Mutations in a minibinder directed at a DUF4825 domain-containing protein

The starting design is a 69-residue minibinder with two helices, both set against its target, a DUF4825 domain-containing protein from Bacillaceae. All structures and binding effects described here are computed, and none is an experimental measurement.

Target sequence: MNKQFIFPILLFVFLLSACTSEDELSGQTFDVAYIPGPVSQEDFDNPNRYDSIMTLEFLDGKVITNSIDYKKGTYELIDDELIVHFESDNEYLKIEFKVNESDKDFSKYSATIHNAEYEITDTEQISRFKNLTNRLIKDMPIEFLREESL

Starting design: MLKLKKKLTKKQLIQALALLFDAGQSIKWFEKVIKNAKESGDPAYEKLKEQYKVTVDFYYELKEVVKNQ

The binder's first helix runs from target Arg128, past Asn131 and Arg135, to the strand residues Tyr34, Asp51 and Ile53 and the loop around Gly37. Its second helix lies along target Ile137, Asn134, Lys130 and Ile126, and its N-terminal loop reaches target Glu124 and Ile126. Each round is compared with the parent sequence, the best design up to that point.

Round 1. Gln51Gly is predicted to impair binding. Gln51, in the binder's second helix, hydrogen-bonds to the backbone of target Asn134 and rests against target Ile137. Glycine has no side chain for either role and only grazes Asn134. The lost contacts probably explain the result, perhaps along with glycine's low helix propensity. Gln51 stays.

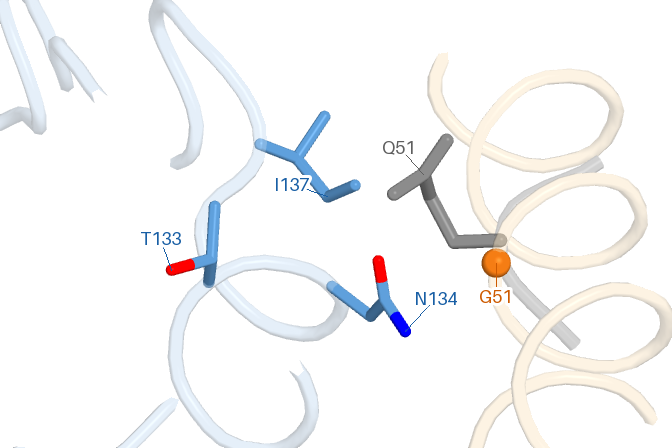
Gln51Gly beside target Thr133, Asn134 and Ile137, with the old side chain gray, the new one orange and target residues blue. These views use one predicted model apiece and draw its polar contacts as dashes; the description keeps to bonds found in a majority of the models.

Round 2. Thr55Val ranks far worse and is discarded. Thr55, one turn further along the same helix, makes only marginal contact with target Asn134. Valine packs against that residue and binder Leu19 gains contact with target Ile126, but binder Trp29 loses its packing on target Arg135. Valine has a methyl where threonine has a hydroxyl, which may suit the polar asparagine poorly, although the contacts do not fully account for so large a penalty.

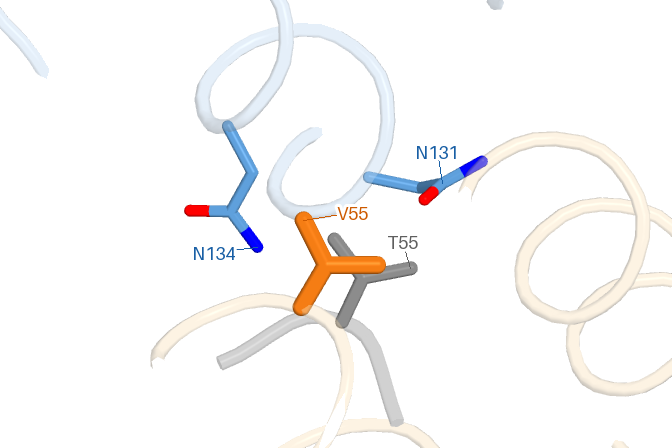
Thr55Val with target Asn131 and Asn134.

Round 3. Trp29Gln is predicted to impair binding severely. In the first helix, Trp29 lies against target Asp51, Ile53 and Arg135 and hydrogen-bonds to the backbone of target Ser52. With glutamine, the complex cannot be modelled with confidence, so no new contacts can be assigned. The indole combines a broad, flat surface with a hydrogen-bond donor and probably anchors the helix. Trp29 is retained.

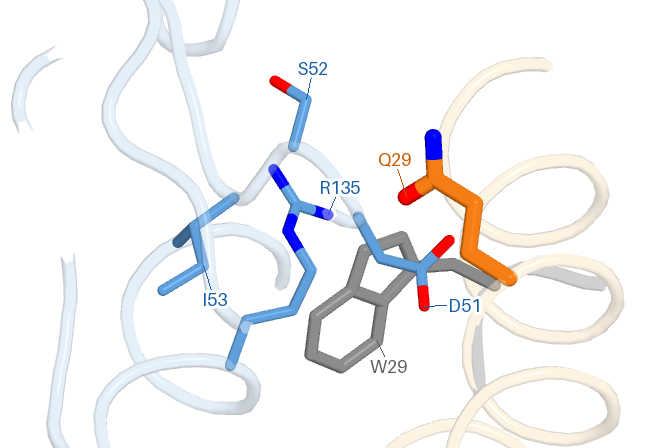
Trp29Gln, overlaid on the parent's pose, with target Asp51, Ser52, Ile53 and Arg135.

Round 4. Gln12Glu ranks better and enters the parent sequence. Neither side chain, near the start of the first helix, makes persistent contact with the target, so the contacts offer no explanation. A negative charge near a helix N-terminus can stabilize the helix, which is one possible cause.

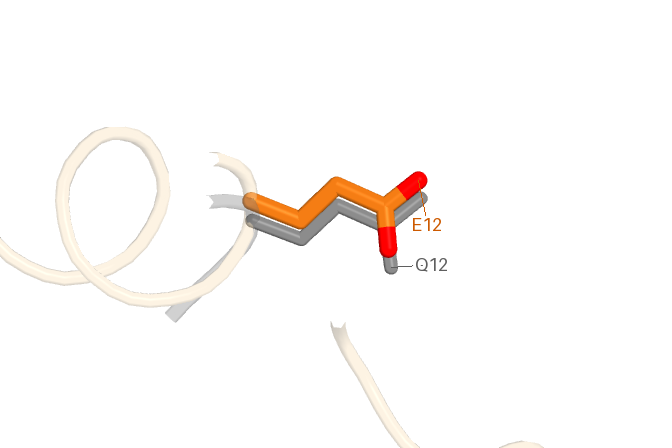
Gln12Glu, with no target residue near enough to be shown.

Round 5. Leu19Thr/Ala23Leu/Asn36Gly is predicted to improve binding greatly, and all three first-helix mutations are carried forward. Leu19 packs on target Arg128, whereas Thr19 packs on target Ile126. Leu23 lies against target Asn131, which alanine scarcely reaches, and Gly36 gives up most of the contact that Asn36 makes with target Pro36.

Elsewhere, hydrogen bonds form between the backbones of binder Lys5 and target Glu124, between binder Gln15 and the backbone of target Ile126, and between binder Ser26 and target Asn131. Binder Asp22 loses a hydrogen bond to Asn131, while binder Trp29 and Asp42 lose packing on target Ser52 and Pro36, respectively. The helix may be settling into a better fit, but the gain cannot be assigned to any one mutation.

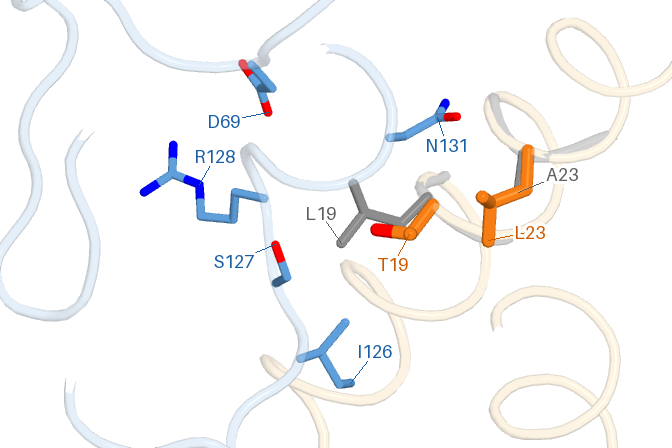
Leu19Thr and Ala23Leu with target Asp69, Ile126, Ser127, Arg128 and Asn131.

Round 6. Leu8Ile leaves the ranking essentially unchanged. Leu8, in the binder's N-terminal loop, packs on target Ile126. Isoleucine only brushes it, and binder Gln15 loses its hydrogen bond to the Ile126 backbone. Close packing here seems dispensable, but the parent keeps leucine.

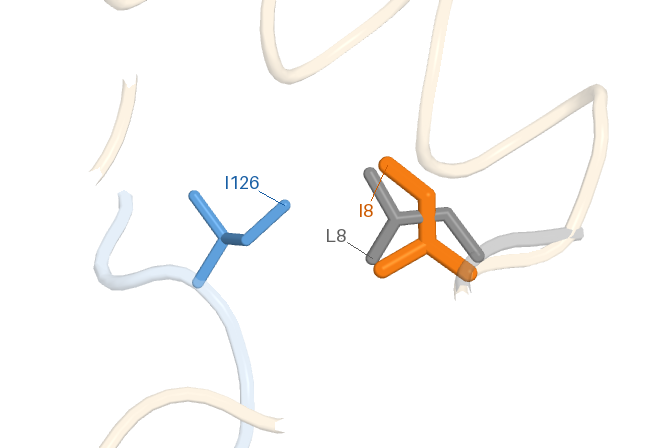
Leu8Ile next to target Ile126.

Round 7. Leu2Phe ranks about level with the parent sequence and is not adopted. Leu2, in the same loop, has no stable target contact. Phenylalanine reaches target Lys130, but binder Phe58 loses its own packing on that lysine. One ring appears to replace another with no net benefit.

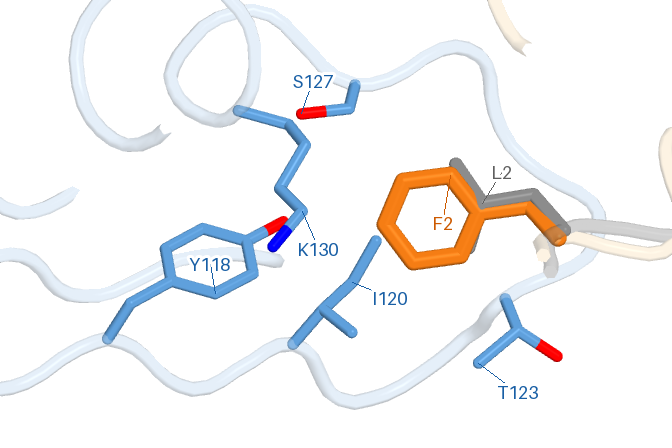
Leu2Phe with target Tyr118, Ile120, Thr123, Ser127 and Lys130.

Round 8. With Phe58Leu, the design ranks worse. Both side chains pack on target Lys130 from the second helix, and the mutant loses the bond from binder Gln15 to the target Ile126 backbone. That bond also disappears in round 6 without penalty, so it is an unlikely explanation. A flat aromatic ring may cover the long lysine side chain better than leucine does. Phe58 remains.

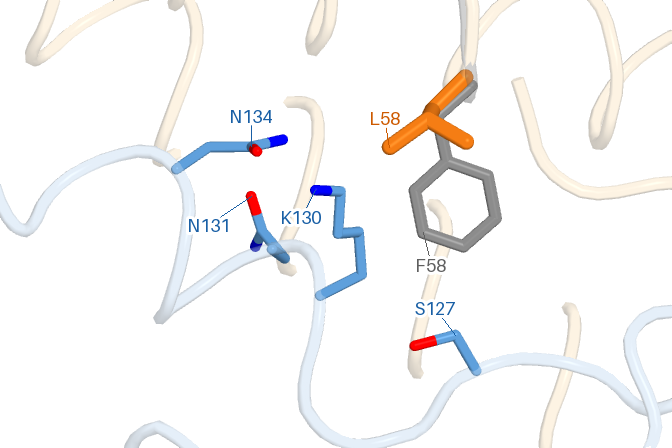
Phe58Leu with target Ser127, Lys130, Asn131 and Asn134.

Round 9. Phe58Trp is predicted to have little effect on binding. The larger ring keeps the contact with target Lys130 and extends to target Ser127 and Asn131. However, binder Lys5 loses its backbone bond to target Glu124, binder Leu8 leaves target Ile126, and binder Thr55 loses a hydrogen bond that it makes to target Asn134 in the current parent. Gains and losses may cancel, and the parent is unchanged.

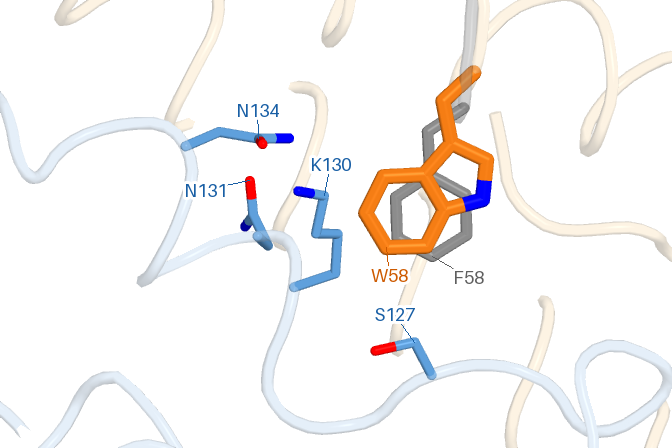
Phe58Trp with target Ser127, Lys130, Asn131 and Asn134.

Round 10. Ala44Leu is predicted to improve binding and joins the parent sequence. Near the start of the second helix, alanine falls just short of packing on target Tyr34. Leucine packs on both Tyr34 and target Met140, and covering these largely nonpolar side chains is the likely source of the gain. Binder Trp29 also acquires a hydrogen bond to the backbone of target Asp51, while binder Gln15 loses its bond to target Ile126.

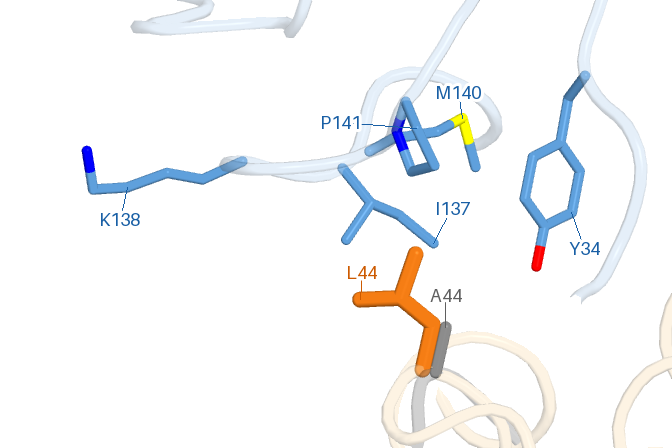
Ala44Leu with target Tyr34, Ile137, Lys138, Met140 and Pro141.

Round 11. Phe58Tyr ranks no better and no worse. The ring exchanges packing on target Lys130 for packing on target Ser127 and a hydrogen bond to its backbone. Binder Thr19 and Phe30 gain contact with target Ile126 and Asn134, respectively. The position appears to accept different aromatic rings without rewarding the added hydroxyl, and phenylalanine is kept.

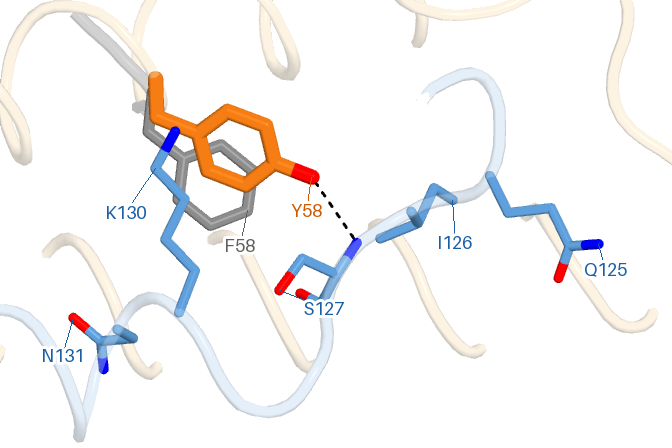
Phe58Tyr with target Gln125, Ile126, Ser127, Lys130 and Asn131.

Round 12. Ser40Glu makes no appreciable difference to predicted binding. At the end of the first helix, Ser40 hydrogen-bonds to the backbone of target Gly37 and packs on Gly37 and Pro38. Glutamate loses that bond and lies against target Gly37 and Val39 instead. This loop seems to tolerate either arrangement, and Ser40 stays.

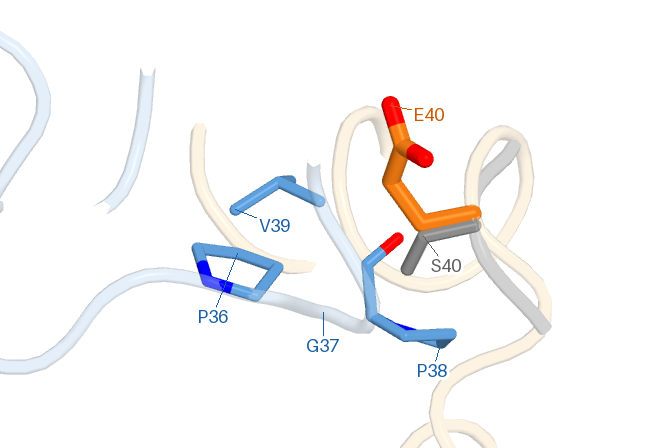
Ser40Glu with target Pro36, Gly37, Pro38 and Val39.

Round 13. Leu44Ile ranks about the same as the parent, which keeps leucine. Isoleucine preserves the packing on target Tyr34 and Met140 and adds target Ile137. Binder Trp29 loses its bond to the target Asp51 backbone, and binder Ser40 loses contact with target Pro38. Together with round 10, this suggests that nonpolar bulk matters more here than the position of the branch.

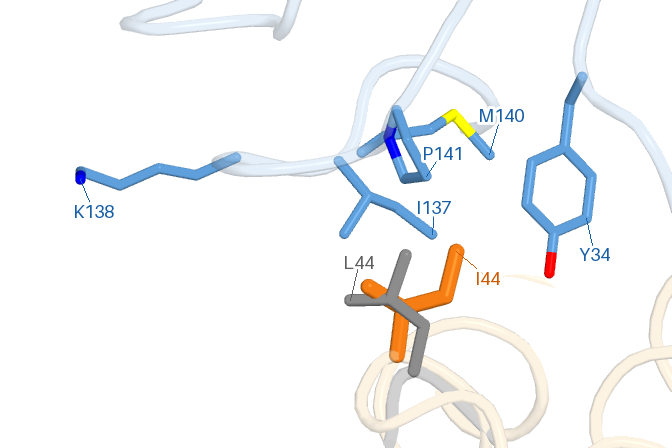
Leu44Ile with target Tyr34, Ile137, Lys138, Met140 and Pro141.

Round 14. Val54Asn is predicted to be neutral and is not carried forward. Val54, in the second helix, only skims target Lys130 and Asn134, and asparagine only skims Asn134. Binder Gln15 gains a hydrogen bond to target Arg128, and binder Phe58 gains contact with target Ser127. Position 54 is probably too peripheral for its polarity to matter much.

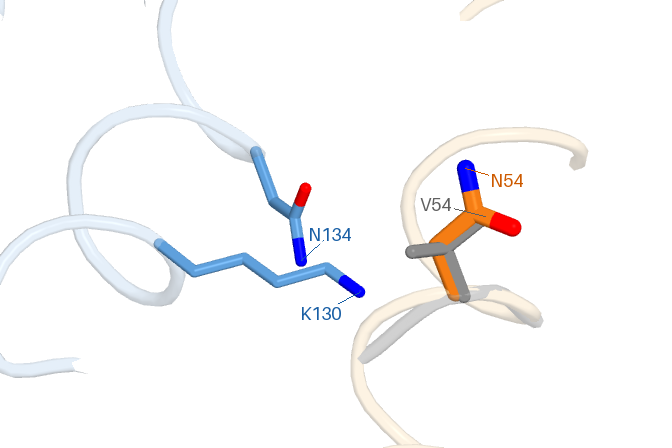
Val54Asn with target Lys130 and Asn134.

Round 15. For Leu23Ile, the ranking again holds steady. Both isomers pack on target Asn131 from the first helix, and the mutant adds a hydrogen bond between binder Gln15 and target Arg128. Either side chain seems to fill the space adequately, and Leu23 is retained.

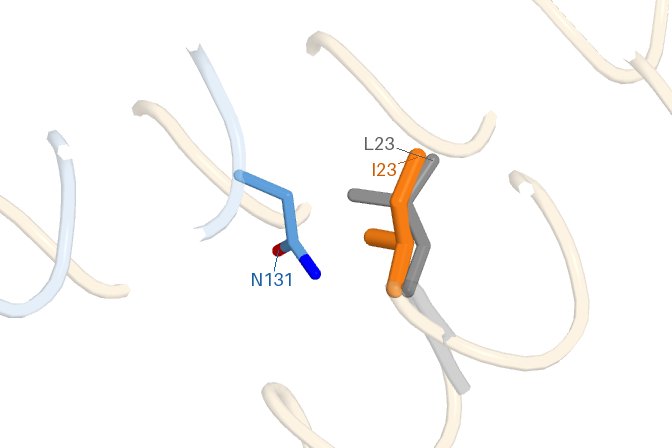
Leu23Ile next to target Asn131.

Round 16. Lys3Ser/Lys5Tyr/Phe58Tyr ranks on a par with the parent sequence and is not adopted. In the N-terminal loop, Lys3 lightly touches target Thr123 and Glu124, and Lys5 makes a backbone hydrogen bond with Glu124. Neither replacement holds a steady contact. Tyr58 keeps the packing on target Lys130, adds target Ser127 and bonds to its backbone. Binder Thr19 gains contact with target Ile126, and binder Trp29 loses its bond to the target Asp51 backbone. Since Phe58Tyr alone is also neutral, the loop contacts probably contribute little.

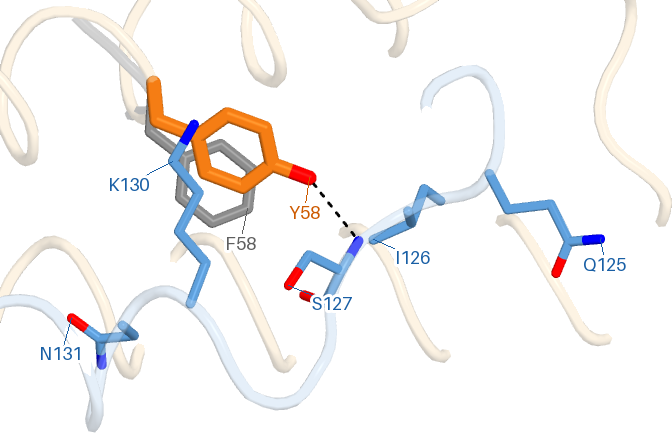
Phe58Tyr with target Gln125, Ile126, Ser127, Lys130 and Asn131.

The best design is the parent established in round 10, Gln12Glu/Leu19Thr/Ala23Leu/Asn36Gly/Ala44Leu. It ranks far better than the starting design, and its interface is predicted with confidence.

Final design: MLKLKKKLTKKELIQALATLFDLGQSIKWFEKVIKGAKESGDPLYEKLKEQYKVTVDFYYELKEVVKNQ

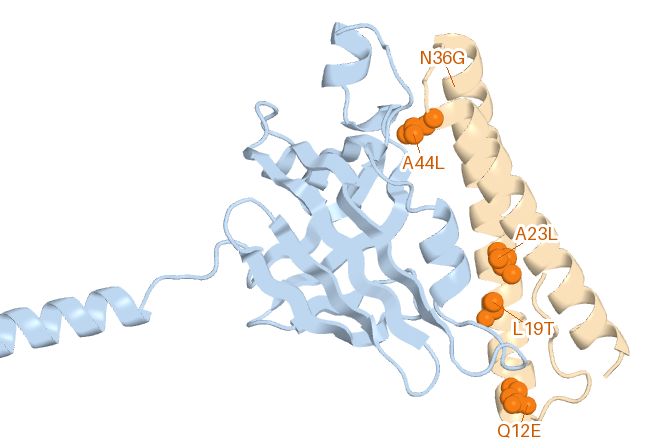
The final complex, with the target pale blue, the binder pale orange and the side chains that differ from the start as orange spheres.

Against this target, the predictions favor a binder with tryptophan at position 29, set among target Tyr34, Asp51, Ile53 and Arg135 and bonded to the strand backbone. They favor leucine or isoleucine at 44 to cover target Tyr34 and Met140, polar Gln51 and Thr55 to hydrogen-bond with target Asn134, and an aromatic ring at 58 near target Lys130 and Ser127. Thr19, Leu23 and Gly36 are supported as a set, with isoleucine an equal alternative at 23, and Glu12 helps without steady target contact. The final model also retains the salt bridge from binder Lys32 to target Asp51 and the hydrogen bonds from binder Ser26 to target Arg135 and from binder Asp42 to target Tyr34, though these positions are untested.

The binder's N-terminal loop and positions 40 and 54 tolerate the changes tried, with no predicted gain. The substitutions to avoid are glutamine at 29 and valine at 55 above all, followed by glycine at 51 and leucine at 58.